Biochemist: The target is membrane-associated Zn-dependent protease 1 from Chromobacterium: MAEAKPHLLFHMGVGANGQFAVKGTIQNQGDRPVDHGYVVVSMRDKGCRSIGDQLQTFGNVMPGQKLPFEVPVDGKLFSYRLSAFKAFDDMGYELPATDDTLKIIQAREKEDRAVCRKERGRTSE

The starting nanobody, numbered sequentially along its chain, is: QLQLVESGGGLVQAGGSLRLSCTASGRTYDMGWFRQGPGKEREFVARILVSSGSTYYADSVKGRFTISRDNAKNTLYLQMNSLKSEDTAVYYCAASSEYSGNVPMFVDSWGKGTRVTVSS

The two are predicted to dock like this:
Amino acid sequence: MAEAKPHLLFHMGVGANGQFAVKGTIQNQGDRPVDHGYVVVSMRDKGCRSIGDQLQTFGNVMPGQKLPFEVPVDGKLFSYRLSAFKAFDDMGYELPATDDTLKIIQAREKEDRAVCRKERGRTSE
Amino acid sequence: QLQLVESGGGLVQAGGSLRLSCTASGRTYDMGWFRQGPGKEREFVARILVSSGSTYYADSVKGRFTISRDNAKNTLYLQMNSLKSEDTAVYYCAASSEYSGNVPMFVDSWGKGTRVTVSS
Repeated sequence: MAEAKPHLLFHMGVGANGQFAVKGTIQNQGDRPVDHGYVVVSMRDKGCRSIGDQLQTFGNVMPGQKLPFEVPVDGKLFSYRLSAFKAFDDMGYELPATDDTLKIIQAREKEDRAVCRKERGRTSE
Repeated sequence: QLQLVESGGGLVQAGGSLRLSCTASGRTYDMGWFRQGPGKEREFVARILVSSGSTYYADSVKGRFTISRDNAKNTLYLQMNSLKSEDTAVYYCAASSEYSGNVPMFVDSWGKGTRVTVSS
């Protein structure tokens, strides 16, 4: 029947002049509203160690609507993972959410592991 | 400082084609195209990884636009076919000058943009 279909279409790290953030776009590809939700960005250092999480809430996403979001980051953003993308209806029930970016991330995983290993070899911790 | 210079924008009738170019002044890791239509936010169009040639497209352009790169010329292209009025926008070349990890894209450098107008 009618349903909300929250999709994470894309996200990226942005940086210029020492200002860093994670930006992305959510779309509701269904015919019922997404009432609210959140994303969690897990920031990582050059050695790919987790150095903190940032949660960003988002509000209503009407059917067909594309909703941009921004998660400001203090300091230089070396790497991150979008570790959660959650959406809810107006009754508080969790909606099935789809991350459309997983294949793009998987395509670069081998390179990422090699860089992380090299940087950890240079870091005394 | 990485510099990106776009060209190829112009006025075209719906159904037509244009090819955009972007030349980078130095080494890049991620390259891509974004666009900003009138009164709209800048949105993702397409991205290519320099290391592997892996491409990724926004659904709104999939099948109509093709991103490619000429490594010898350090130049990024966007072939735009079957243009629609909703493709009217300023198109920005985007790139990263450093590796930024296992993410869809990182952008630390932007071009000034090239205008594409699609008339109906």

Structural biologist: All structures and binding outcomes here are computed rather than measured, with each verdict resting on a predicted interface.

Biochemist: What does G101R+F106P do to the nanobody?

Structural biologist: It is predicted to impair binding severely. Originally, the G101 backbone hydrogen-bonds to target R108, and F106 rests against target G13, F20 and L77. The mutant cannot be placed reliably, so its contacts are unknown. Arginine's bulk or proline's restricted backbone could be responsible. The starting design stays.

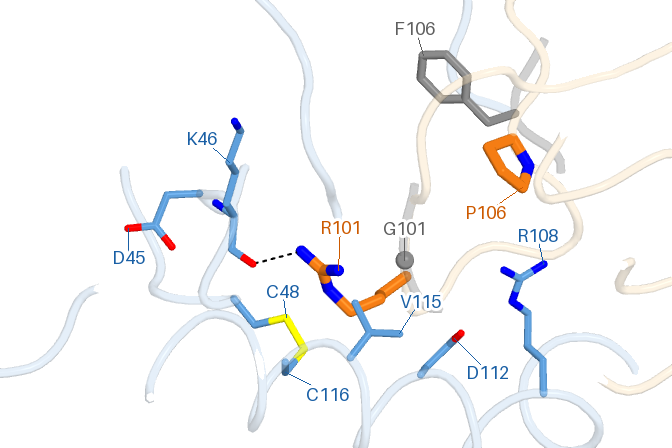
G101R+F106P, with old side chains in gray, new ones in orange and target residues, including R108 and D112, in blue. The close-ups each come from a single predicted structure, whose polar contacts are dashed; the text follows the consensus of the predictions, so the two can differ.

Biochemist: What about R47A+N102Y?

Structural biologist: The modelled interface improves, making this the best design so far. Alanine removes a positive charge near target R108 and makes no stable contact. Tyrosine keeps the backbone hydrogen bond to target D112, gives up target I105, and reaches target C48, R81 and C116, also bonding to the target's R113 backbone. This pair alone cannot show which substitution helps.

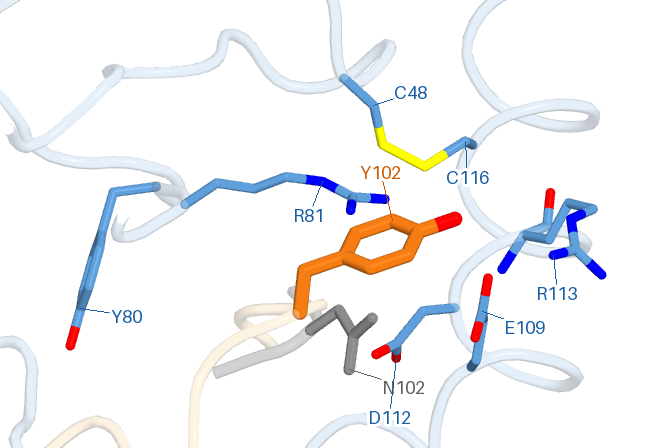
N102Y beside target C48, R81, D112, R113 and C116.

Biochemist: And adding G101P?

Structural biologist: That is predicted to be advantageous, and it carries forward. Glycine only grazes the target in this design, whereas proline nestles against target C48, S79, D112 and C116, with a backbone hydrogen bond to S79. Its compact ring probably fills spare room and may steady the loop.

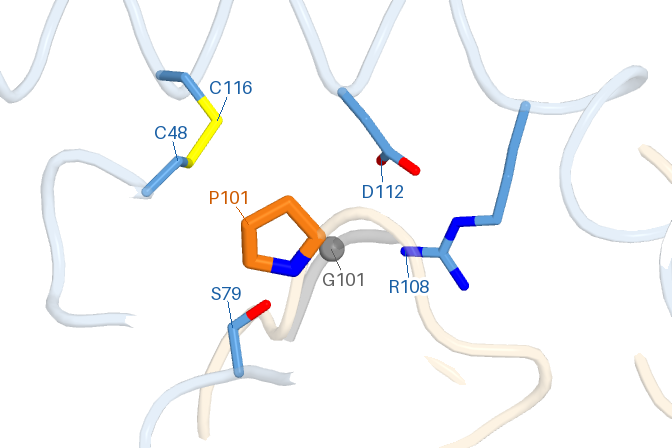
G101P with target C48, S79, D112 and C116.

Biochemist: How does Y102E+F106N fare?

Structural biologist: The modelled interface deteriorates sharply. Glutamate trades tyrosine's broad packing for salt bridges to target R44 and R81. Asparagine hydrogen-bonds to the target backbone at L77 and F78, but loses phenylalanine's packing against V14, F20 and L77. The new polar contacts apparently cannot compensate for removing both aromatic rings.

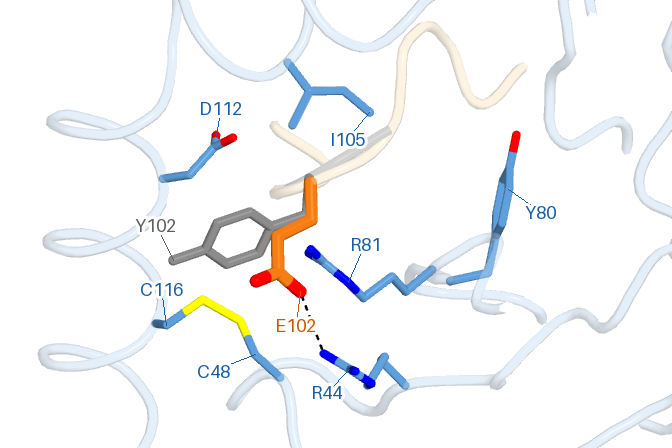
Y102E near target R44, R81 and D112.

Biochemist: What happens with A47R, which restores the arginine?

Structural biologist: It is predicted to improve binding. The contacts don't explain why: alanine has no lasting partner, and arginine again sits near the positive target R108. This does suggest that N102Y drove the earlier paired gain. The best design so far is now the start with G101P+N102Y.

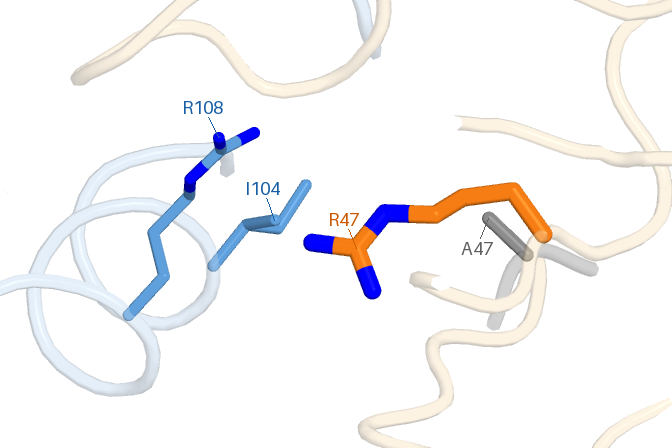
A47R beside target I104 and R108.

Biochemist: And R47Y at the same position?

Structural biologist: This substitution is predicted to be damaging, so arginine stays. Tyrosine removes the like-charge pairing and touches target I104, but binder Y56 loses its contact with target F10. The new ring may disturb a useful neighbour.

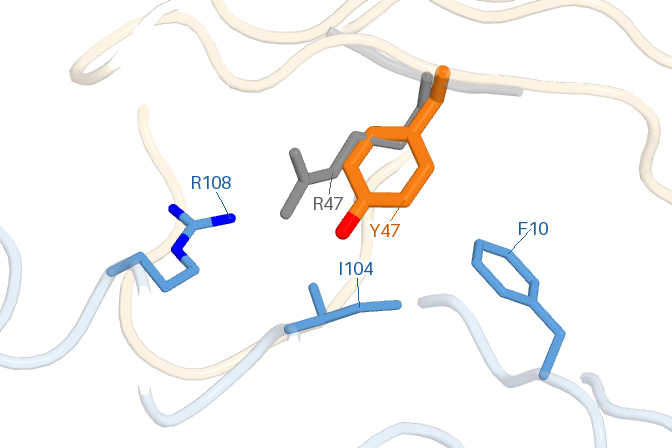
R47Y with target F10, I104 and R108.

Biochemist: What does P101L do?

Structural biologist: It is predicted to impair binding greatly. Leucine retains the backbone hydrogen bond to target S79 and touches target D112 and V115, but loses proline's packing against C48, S79 and C116. Since proline outperforms both glycine and leucine, its shape and rigidity probably matter more than hydrophobic bulk.

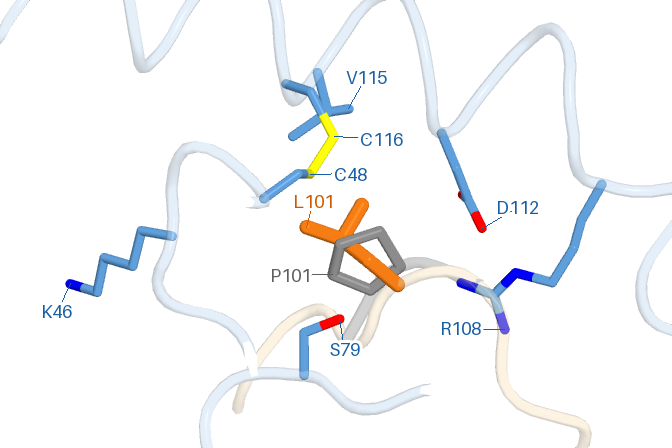
P101L among target C48, S79, D112, V115 and C116.

Biochemist: How about Y102I?

Structural biologist: It is predicted to be tolerated, with no clear gain, so tyrosine remains. Isoleucine touches target C48 and keeps the backbone bond to target D112, while giving up tyrosine's wider packing and its bond to target R113. Those extra contacts seem dispensable.

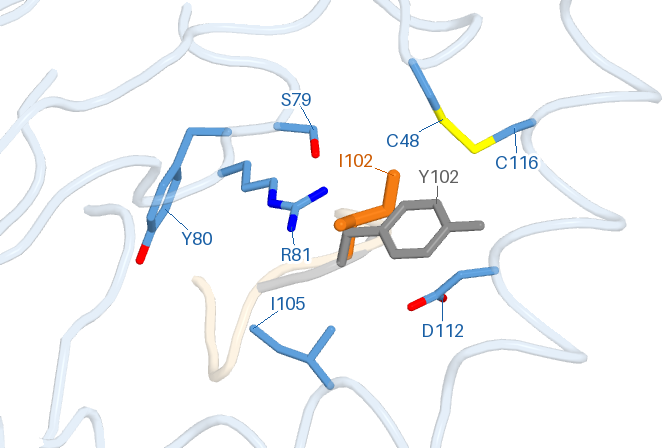
Y102I near target C48, R81, D112 and C116.

Biochemist: And V103L, next door?

Structural biologist: The modelled interface holds about level, and valine stays. Both residues lie against target Y80 and hydrogen-bond through their backbone to target R108. There appears to be room for an extra carbon, but no reward for it.

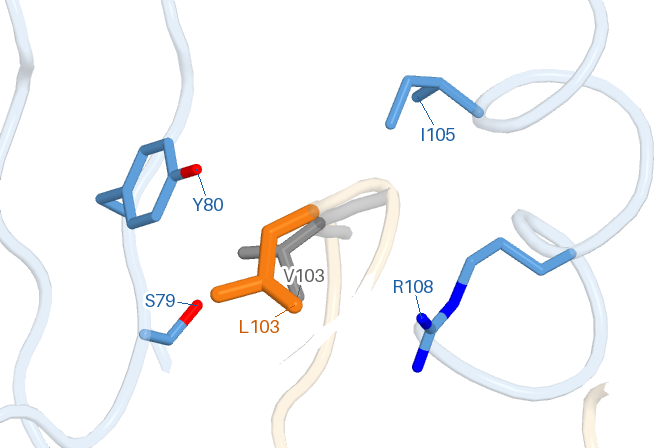
V103L beside target Y80 and R108.

Biochemist: What comes of P104F?

Structural biologist: That is predicted to be highly damaging. Proline fits against target F10, H11, T101, I104 and I105, and phenylalanine loses H11 and T101 from that set. Binder Y56 also loses its packing with target F10 and its bond to the target's D100 backbone. The larger ring plausibly disrupts a closely fitted patch.

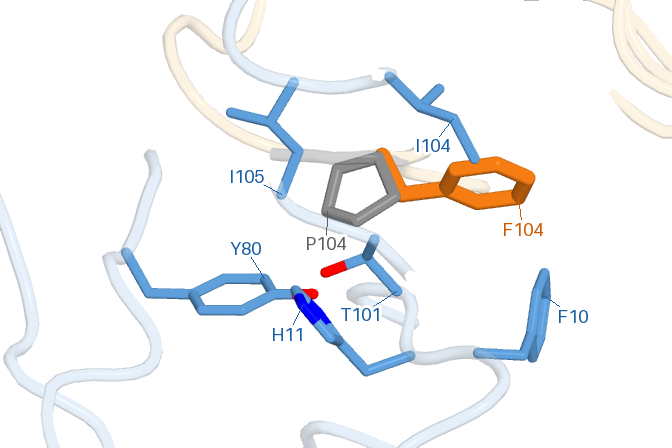
P104F among target F10, H11, T101, I104 and I105.

Biochemist: What about M105F?

Structural biologist: The modelled interface deteriorates. Phenylalanine preserves methionine's contact with target F10 and the backbone pairing with target G13, and even adds target M12. The contacts offer no clear cause, though a flexible chain may suit this spot better than a rigid ring.

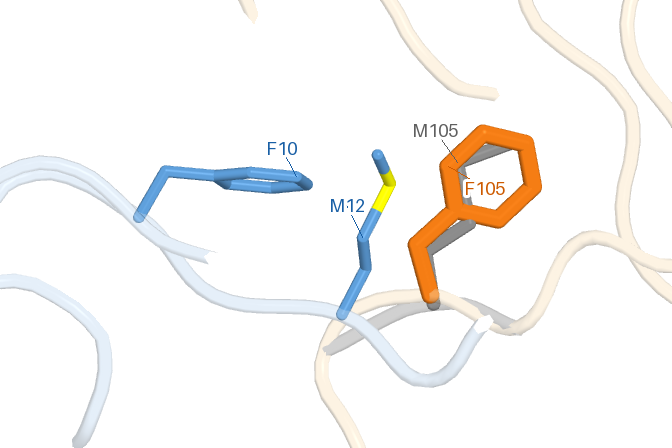
M105F with target F10 and M12.

Biochemist: And Y102E+M105W?

Structural biologist: Together they are predicted to impair binding severely. Glutamate forms a salt bridge with target R44 but keeps only D112 of tyrosine's target partners. Tryptophan adds target M12 to methionine's contacts. Elsewhere, binder E43 loses its salt bridge to target K66, and binder P104 separates from target I104. Both mutants containing Y102E fare badly, but neither isolates it.

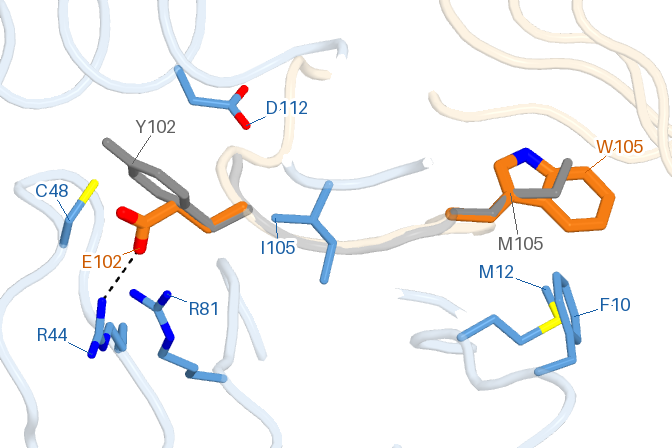
Y102E+M105W with target F10, M12, R44, R81 and D112.

Biochemist: How does Y99V+F106M compare with the best design so far?

Structural biologist: It is predicted to be damaging. Valine still touches target V115, but lacks tyrosine's packing with target E111 and hydrogen bond to target D112. Methionine keeps target G13 and L77, exchanging V14 and F20 for Y80. Either lost ring could account for the decline.

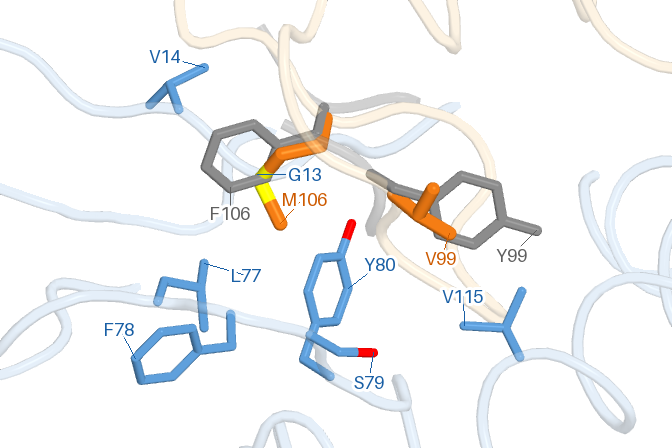
Y99V+F106M near target G13, V14, L77, Y80 and V115.

Biochemist: What about F106V+V107H?

Structural biologist: Here the modelled interface deteriorates greatly. Valine at 106 touches target G13 and Y80 but no longer reaches V14, F20 or L77. Histidine preserves the contact with target M12 and the backbone pairing with G13 and G15, adding another bond to G13. I suspect the lost phenylalanine packing, although histidine may contribute.

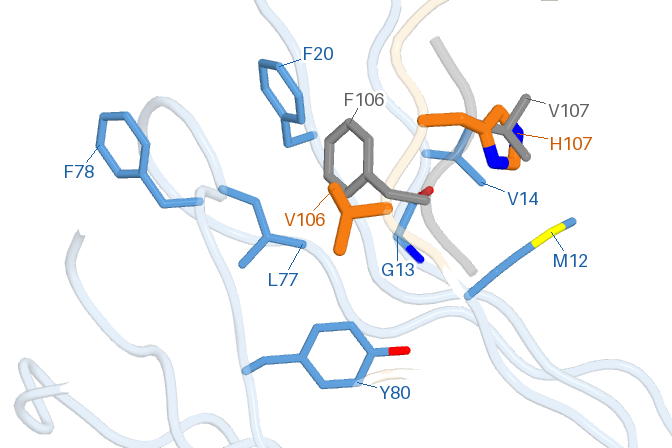
F106V+V107H among target M12, G13, V14, F20, L77 and Y80.

Biochemist: What does Y102Q do?

Structural biologist: Predicted binding is essentially unchanged, so tyrosine is retained. Glutamine lies against target C48 and R81 and loses the bond to target R113. Like tyrosine and isoleucine, it keeps the backbone bond to target D112. An aromatic ring seems optional here.

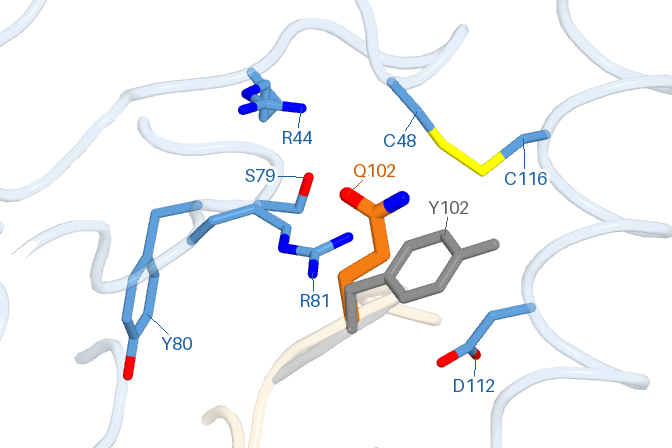
Y102Q beside target C48, R81 and D112.

Biochemist: And E98D?

Structural biologist: It is predicted to be tolerated, without displacing the best design so far. The shorter aspartate loses glutamate's salt bridge to target K76 and finds no consistent partner. That bridge probably contributes little, as is common when water competes for charged groups.

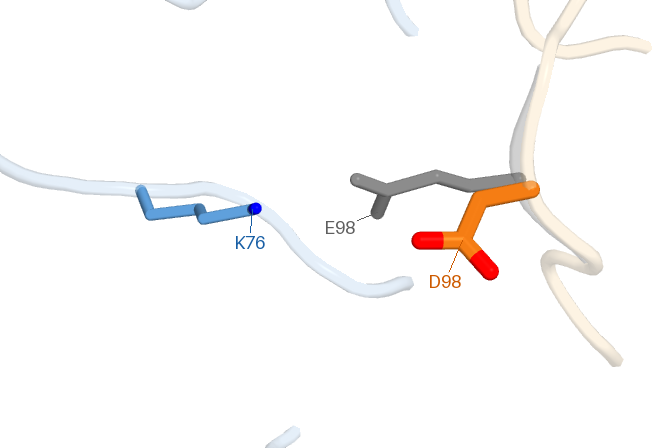
E98D with target K76.

Biochemist: How does S100N fare?

Structural biologist: The modelled interface is about as good as before, and serine stays. Both residues hydrogen-bond to the target's F78 backbone and use their own backbone to bond to target R108. Binder Y102 exchanges its contacts with target R81 and R113 for C48, with no evident net cost.

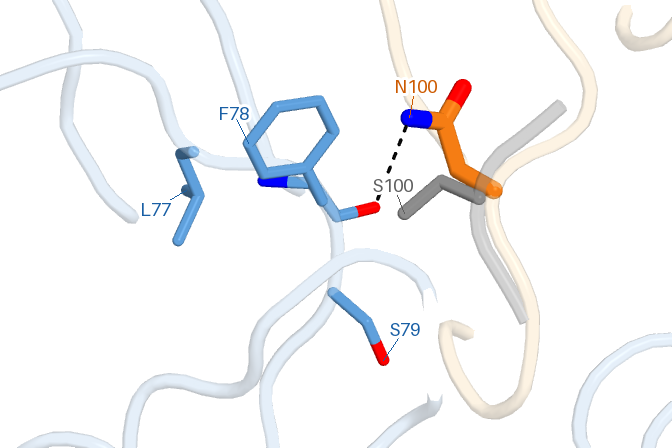
S100N near target L77, F78 and S79.

Biochemist: Which design ranks best overall?

Structural biologist: The one carrying G101P+N102Y, with R47 restored. Its interface is confidently modelled, and it is predicted to bind far better than the start. Its sequence is: QLQLVESGGGLVQAGGSLRLSCTASGRTYDMGWFRQGPGKEREFVARILVSSGSTYYADSVKGRFTISRDNAKNTLYLQMNSLKSEDTAVYYCAASSEYSPYVPMFVDSWGKGTRVTVSS

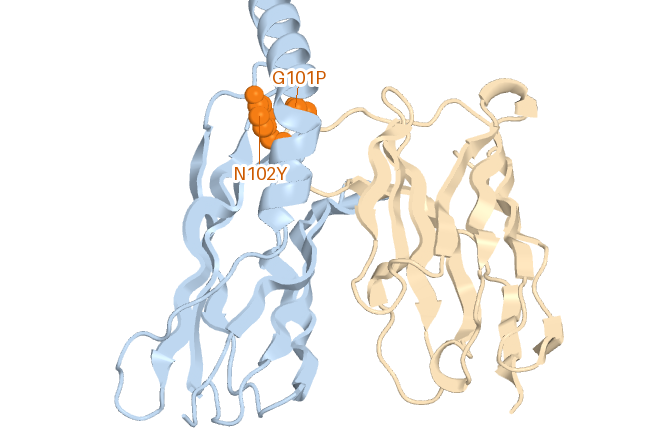
The whole final complex, with the target pale blue, the binder pale orange and the G101P and N102Y side chains as orange spheres.

Biochemist: So what does this target want from a binder?

Structural biologist: The predictions favor a closely fitted loop across binder positions 99 to 107. Proline suits 101, against target C48, S79 and C116, and also 104, between target F10 and the helix carrying I104. Binder M105 and V107 pair their backbones with the target strand at G13 and G15, while binder F34, F44 and Y56 gather around target F10. Binder F106 and Y99 look worth keeping aromatic, though that evidence comes only from paired substitutions. At binder 47, arginine is favored over alanine and tyrosine despite the nearby positive charge.

The binder has some latitude elsewhere: glutamate or aspartate at 98, serine or asparagine at 100, tyrosine, isoleucine or glutamine at 102, and valine or leucine at 103. The predictions argue against leucine at 101 and phenylalanine at 104 or 105, and less certainly against arginine at 101, glutamate at 102 and tryptophan at 105. Overall, they favor side chains that fit the local shape over added bulk or extra salt bridges.